The surface this binder covers on its target, a maleylpyruvate isomerase family mycothiol-dependent enzyme from Kribbella, is a patchwork of helices, short strands and loops, including the end of the target chain. The binder is a helical miniprotein of 83 residues. All structures and outcomes here are computed, with each edit judged from a predicted complex rather than by experiment.

Target sequence: MERVLEWIDEGTALCRGALGDLEAPSSLPGWSRRHVAAHLSLNAEALGNLVHWARTGEERPMYPSAEARNADIEQATARPAGELRDWFDESAAGLAAAMATLTDEQWRTQVRTSRGAPIPASEIRWMRSREVLIHAVDFGAGITFADLPADFLEALCADIRTQRGDVPEVHGPVSEIAAYLAGRSYADVTGPDGEPAEPLPAWL

Starting binder: SWFAEKFEGLSPESREIVEEIQRALRRWAEEVREDGNPTDEEIEEAIEEIRRIIREGLEDYENDPDYEPLETLAFYMLFNWLN

Here is the predicted structure of the unmutated complex.
Amino acid sequence: MERVLEWIDEGTALCRGALGDLEAPSSLPGWSRRHVAAHLSLNAEALGNLVHWARTGEERPMYPSAEARNADIEQATARPAGELRDWFDESAAGLAAAMATLTDEQWRTQVRTSRGAPIPASEIRWMRSREVLIHAVDFGAGITFADLPADFLEALCADIRTQRGDVPEVHGPVSEIAAYLAGRSYADVTGPDGEPAEPLPAWL
Amino acid sequence: SWFAEKFEGLSPESREIVEEIQRALRRWAEEVREDGNPTDEEIEEAIEEIRRIIREGLEDYENDPDYEPLETLAFYMLFNWLN
């Protein structure tokens, strides 16, 4: 099994354990746990469209339009809590099952992100792993970056540094550096001058 | 990683354009991520800025083979700034 698929399974389990009281605030400004769960459920379905595209060759965009995506978010956050929990479980399981059907050739199929960027379908696995592992922390239910797999944290730090570009060199525990790079709450991260590192804007 | 390979495949001039885009997205994110997720209007502003940077950075952007790779990497980066 590809290691990234194990990351997805681990993150999904962490999220499921973090759902708790869906009306509680999350760590994300303006979002309750309900918003995080709804987002992850929509993300699973959107990525599932790309997996279907990779499997069949039939183009299927993540979202039909930005307007449709926004309307779906509003609808999703209005769902009763029980339906939202079921939706999170069913959408995550549906995506995992769909991913399990793809061959190596199908993972090389070119698909497009929601903003139209052509990517190999194999990137869907990395995209989902970040969603479920980072947002597991975001539920505000006691999960921290230190609870995430160490090899995922290494990959995450490398990816964020590459995408952000000019990020200062920092020192600290790897889990706190990952939190810092993701623009989340961190401790014990110092910059090149030994002073506490200045926060970055949220990423993801 | 896919992103890193795509980035390293660009000309040195086009890699500088990516770095300019990265700085622009950081400034944009500092303004818009403070209060949560950006609005549709704020996202369109980021898209306009990305396109402006690419078009100004390429000598003849309509015919430059780097236009599509630059737009691809830039929109992938913008996607990762969003929830």

In the starting model, the binder's fourth helix lies along the target's Pro118, Ile119, Met127 and Trp203. Its second helix meets the target's stretch from Thr162 to Asp166, along with Pro201 and Ala202. Each round edits the running best and is compared with it.

Q: Is binding to the target preserved, improved or reduced following E68R and N83D?

A: Reduced, in the prediction. The binder's Glu68, on the fourth helix, only grazes the target's Pro118, and arginine there finds no lasting partner. Asn83, at the binder's tip, rests against the target's Trp31 and Leu204, whereas aspartate loses those contacts and sits near the target's negative Glu131. Repulsion between like charges is a plausible cause, though neither edit is tested alone. The starting design remains the running best.

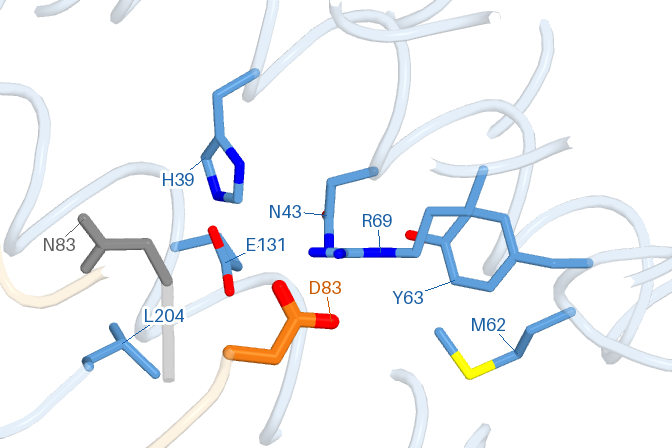
N83D near the target's His39, Glu131 and Leu204, with the old side chain gray, the new one orange and target residues blue. Only one of the repeated predictions is pictured each time, with dashes for its possible hydrogen bonds; the discussion ignores those that don't recur across predictions.

Q: Is it true that F79Y would leave binding unaffected?

A: Yes, predicted binding is essentially unaffected. Phe79, on the binder's fourth helix, leans on the target's Met62 and Met127. Tyrosine keeps both and also reaches the target's Thr113 and Arg115. There seems to be room for the added hydroxyl, but the wider contact brings no clear benefit, and the edit is not kept.

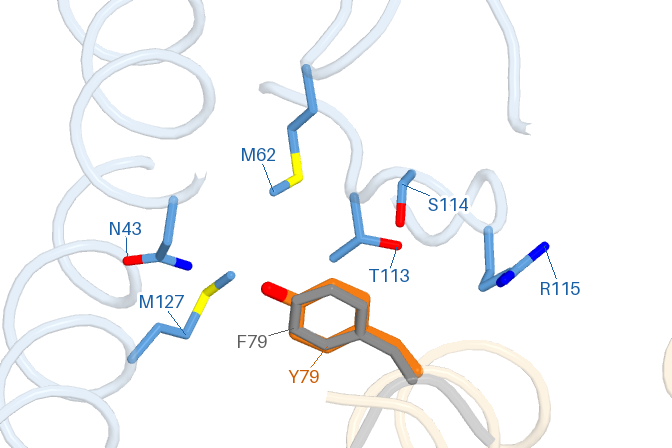
F79Y among the target's Met62, Thr113, Arg115 and Met127.

Q: Can you tell me whether W81I damages the interface?

A: No, it is predicted to benefit binding. Trp81, on the binder's fourth helix, spreads over the target's Arg164, Pro201, Ala202 and Trp203. Of these, isoleucine keeps only Trp203, but its backbone now forms a hydrogen bond with that of the target's Leu204. The binder's Arg26 also settles against the target's Pro201. Removing the bulky double ring may let the two chains sit together more comfortably. W81I enters the running best.

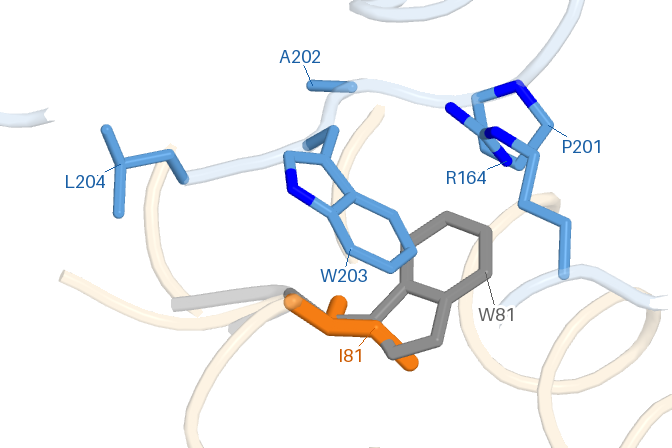
W81I beside the target's Arg164, Pro201, Trp203 and Leu204.

Q: Is binding preserved, improved or reduced following P38A?

A: Greatly reduced, by the prediction. Pro38 lies in the loop between the binder's second and third helices and has no stable contact with the target. With alanine, the binder can no longer be placed reliably, which lost contacts cannot explain. Proline restricts the backbone, so it may hold this loop in shape. The edit is dropped.

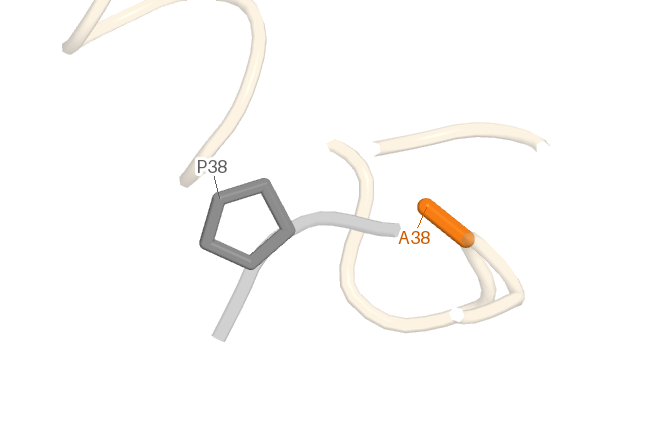
P38A laid onto the earlier design's pose, with no target residue near enough to draw.

Q: Would T72L leave binding unaffected?

A: No, predicted binding drops sharply. Thr72, on the binder's fourth helix, sits against the target's Pro118, and so does leucine. Farther along the helix, the binder's Met77 loses touch with the target's Gln163. These small changes hardly account for so large a fall, though the longer side chain might push the helix off its seat. Threonine stays.

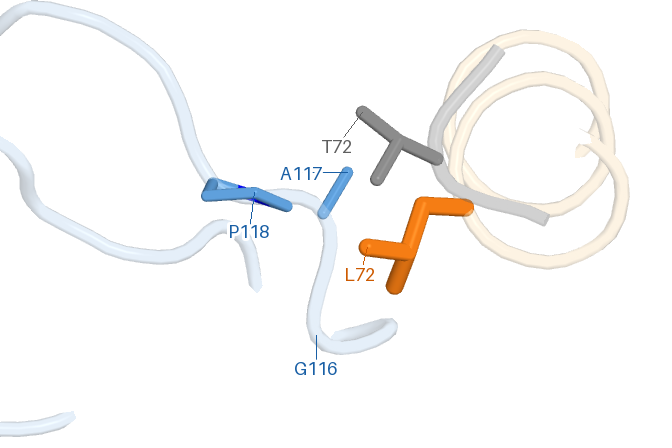
T72L facing the target's Gly116, Ala117 and Pro118.

Q: Does G36W damage the interface?

A: Yes, binding is expected to suffer badly. Gly36, in the same binder loop as Pro38, just brushes the target's Pro29. With tryptophan, the model finds no dependable arrangement of the complex. Glycine permits backbone angles that other residues resist, so the large replacement may distort the turn or simply lack room. Glycine stays.

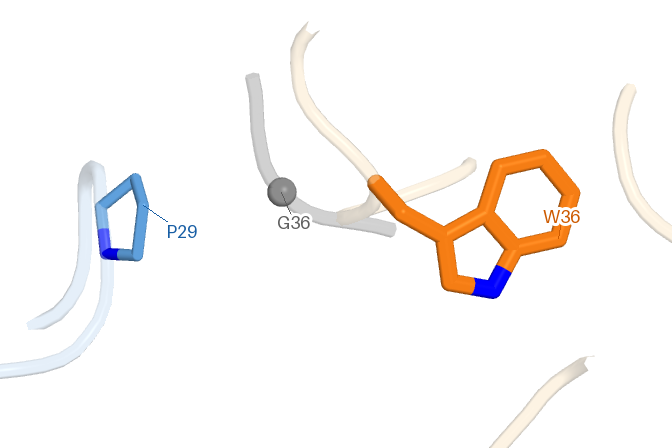
G36W laid onto the earlier design's pose, near the target's Pro29.

Q: Is binding preserved, improved or reduced following A29K and D35N?

A: Much reduced, as modelled. Ala29, on the binder's second helix, touches the target's Pro201, as does lysine. The binder's loop residue Asp35 skims the target's Pro29, and asparagine remains similarly peripheral. Elsewhere, the backbone hydrogen bond between the binder's Ile81 and the target's Leu204 disappears. Lysine could crowd the end of the target chain, or asparagine could unsettle the loop, but the two effects cannot be separated. Neither edit is kept.

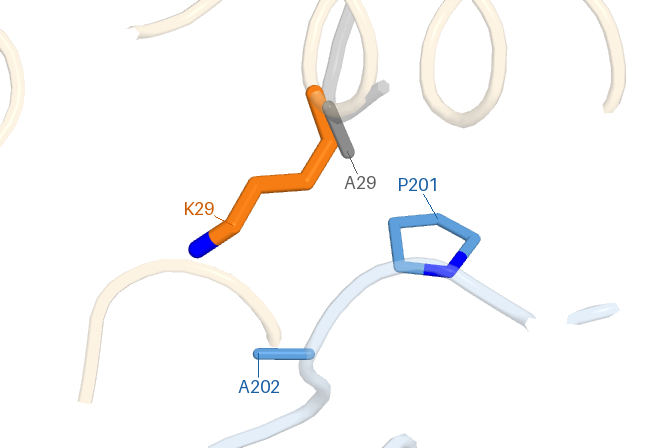
A29K next to the target's Pro201 and Ala202.

Q: Is it true that F79M and I81Y would leave binding unaffected?

A: No, predicted binding rises. In the running best, the binder's Phe79 touches the target's Met62, Thr113, Arg115 and Met127, while methionine retains only Thr113 and Arg115. At binder position 81, tyrosine gives up the backbone bond to the target's Leu204 but keeps Trp203, reaches Pro201 and hydrogen-bonds to Arg164. The binder's Arg23 also gains a salt bridge with the target's Asp166. A flexible methionine and a single ring may fit these surfaces better, though credit belongs to the pair. Both edits join the running best.

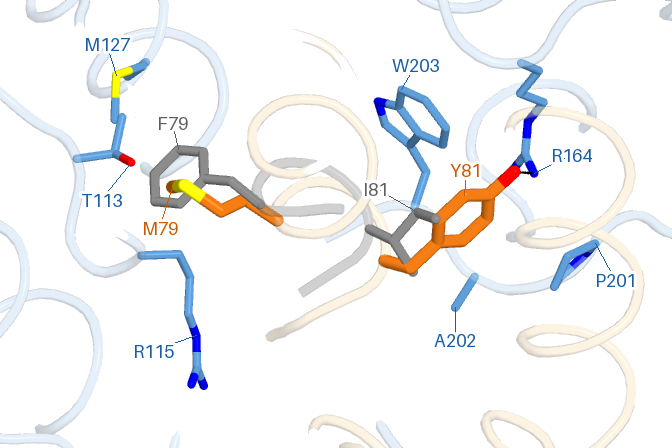
F79M and I81Y with the target's Thr113, Arg115, Arg164, Pro201 and Trp203.

Q: Can you tell me whether Y81F damages the interface?

A: No, predicted binding holds. Without the hydroxyl, the binder's ring loses its hydrogen bond to the target's Arg164 and its contact with Pro201, but stays against Trp203. The Arg23 salt bridge also goes, while the binder's Arg33 gains hydrogen bonds to the target backbone at Ala202 and Leu204. The tyrosine's hydrogen bond therefore looks dispensable, perhaps because other contacts compensate. With no clear gain, the running best keeps tyrosine.

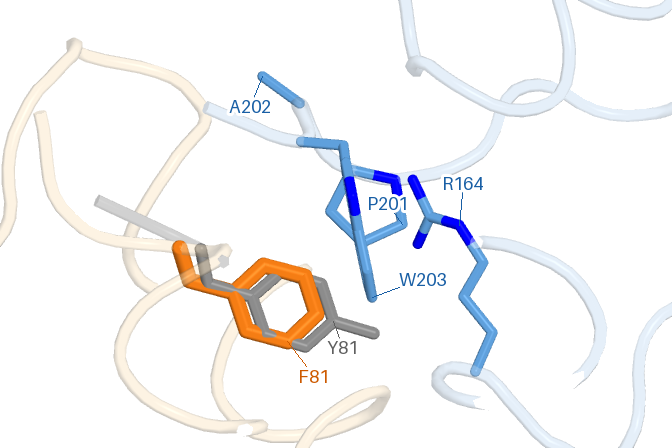
Y81F beside the target's Arg164, Pro201 and Trp203.

Q: Is binding preserved, improved or reduced following Q22N?

A: Reduced, according to the model. Gln22, on the binder's second helix, hydrogen-bonds to the target backbone at Thr162 and Gln163 and lies against Gln163 and Arg164. Asparagine keeps the bond to Gln163 and the contact with Arg164 but loses the rest. It offers the same amide on a side chain one carbon shorter, which suggests that reach matters here. Glutamine stays.

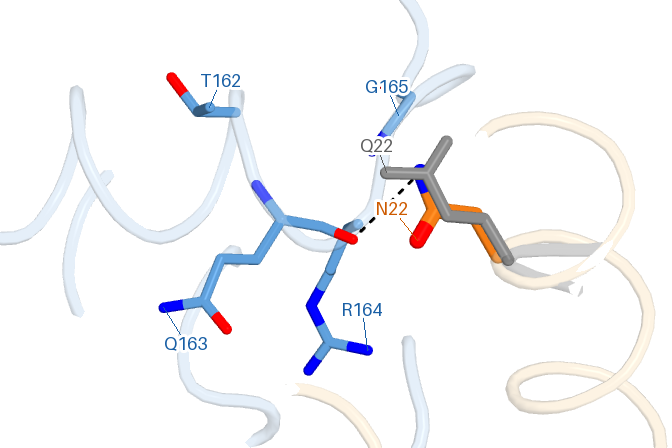
Q22N against the target's Thr162, Gln163 and Arg164.

Q: Would F75I leave binding unaffected?

A: Yes, it is essentially unchanged in the prediction. Phe75, on the binder's fourth helix, makes only glancing contact with the target's Arg115 and Ala117, and isoleucine sits more firmly against both. The binder's Asp40 gains a salt bridge to that arginine, while its Met79 loses the target's Thr113. Either hydrophobic shape seems acceptable here, and the edit is not carried forward.

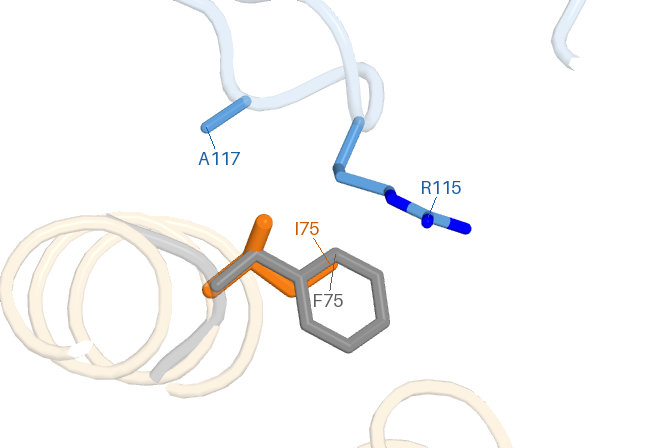
F75I near the target's Arg115 and Ala117.

Q: Does L82T damage the interface?

A: No, binding is expected to hold. Leu82, just past the binder's fourth helix, is at the fringe of the target's Arg115 and Leu204, and threonine only brushes Leu204. The binder's Arg33 picks up hydrogen bonds to the target backbone, without a net gain. Leucine probably contributes little to the interface, so a smaller, polar residue costs little. The running best is unchanged.

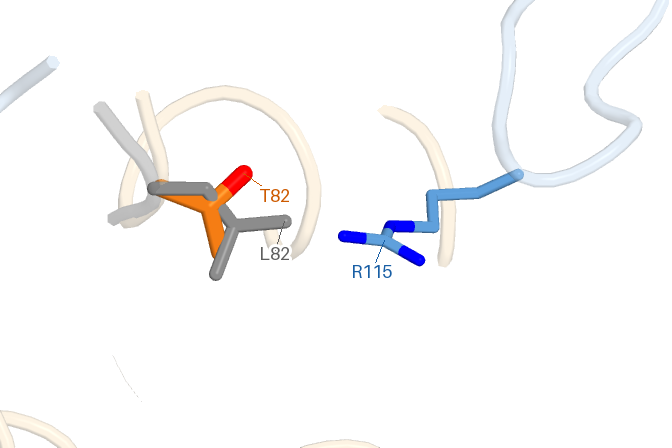
L82T near the target's Arg115.

Q: Is binding preserved, improved or reduced following Q22E and R33K?

A: Severely reduced, in the prediction. Both sites are on the binder's second helix, where Gln22 bonds to the target backbone and Arg33 lightly meets the target's Pro201, Ala202 and Leu204. The variant has no trustworthy placement, so its contacts cannot be read. Glutamate cannot donate hydrogen bonds to backbone carbonyls as glutamine can, which would fit the sensitivity seen with Q22N, but lysine may share the blame. Both edits are dropped.

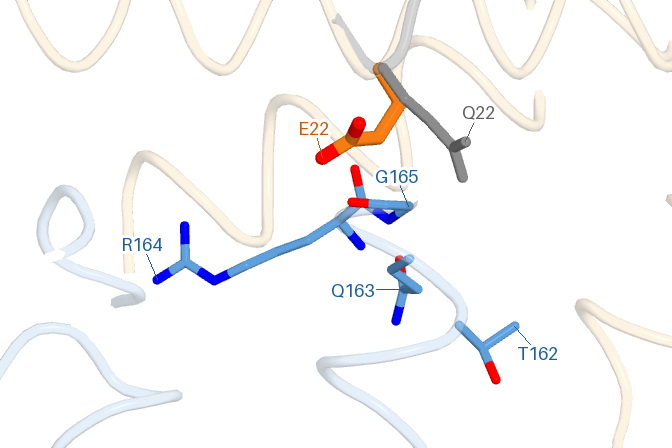
Q22E laid onto the earlier design's pose, beside the target's Thr162, Gln163 and Arg164.

Q: Is it true that L82Y would leave binding unaffected?

A: Yes, modelled binding stays about level. Like leucine, tyrosine at binder position 82 only skirts the target's Arg115 and Leu204. The neighboring binder residue Asn83 gains contact with the target's His39 and a hydrogen bond to His135, to no clear advantage. Since small and large replacements fare alike, this position appears permissive. Leucine stays.

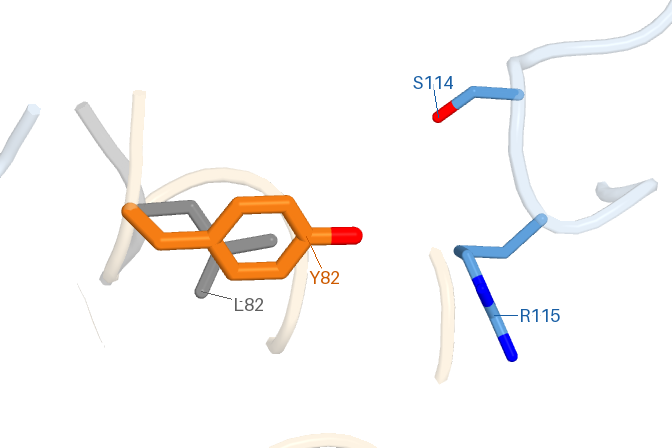
L82Y near the target's Ser114 and Arg115.

Q: Can you tell me whether R26L and D40E damage the interface?

A: No, predicted binding holds. On the binder's second helix, leucine keeps Arg26's contact with the target's Pro201 but cannot make its hydrogen bonds to the backbone of Gly165 and Asp166. The binder's Arg23 loses its salt bridge too. On the third helix, Asp40's hydrogen bond to the target's Asn70 gives way to a salt bridge from the longer glutamate to the target's Arg115. Gains and losses may cancel, or these bonds may matter little. Neither edit is kept.

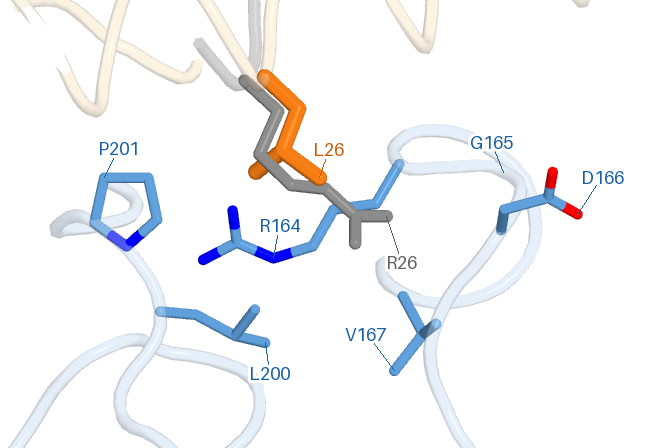
R26L by the target's Gly165, Asp166 and Pro201.

The best design overall carries F79M and W81Y relative to the start, the latter reached by way of isoleucine. Its predicted binding is far better than the starting design's, and its interface is modelled with confidence.

Final binder: SWFAEKFEGLSPESREIVEEIQRALRRWAEEVREDGNPTDEEIEEAIEEIRRIIREGLEDYENDPDYEPLETLAFYMLMNYLN

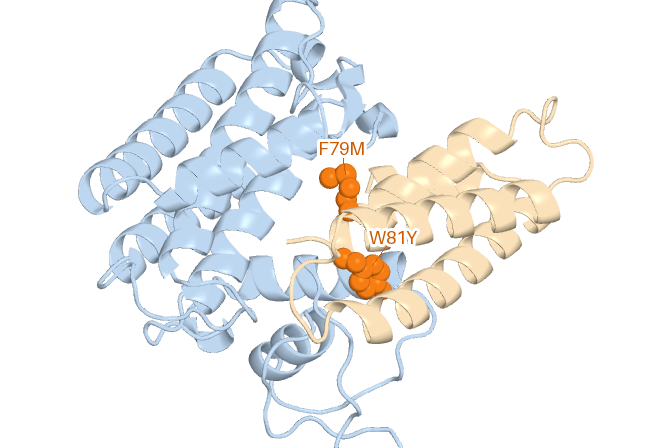
The whole final complex, with the target pale blue, the binder pale orange and side chains that differ from the start as orange spheres.

What does this target want from a binder? The predictions favor a fourth helix with a compact threonine at position 72 against the target's Pro118, and methionine at 79 paired with tyrosine or phenylalanine at 81. Position 81 appears to suit a hydrophobic side chain smaller than tryptophan, resting on the target's Trp203. On the second helix, they favor glutamine at 22, a neutral amide long enough to reach the target backbone at Thr162 and Gln163.

Other contacts persist but go untested. The binder's Trp2 and Tyr76 lie against the target's Ile119 and Glu123, its Phe3 meets the target's Thr162 and Gln163, and its Asn80 hydrogen-bonds to the target's Arg130, Gln163 and Leu204. Binder positions 75 and 82 tolerate the replacements tried.

The predictions argue against leucine at binder position 72, asparagine at 22, and replacing the loop's Gly36 or Pro38, however little those two touch the target. With less certainty, because each comes from a paired edit, they also discourage glutamate at 22, lysine at 29 and a negative side chain at 83, close to the target's Glu131.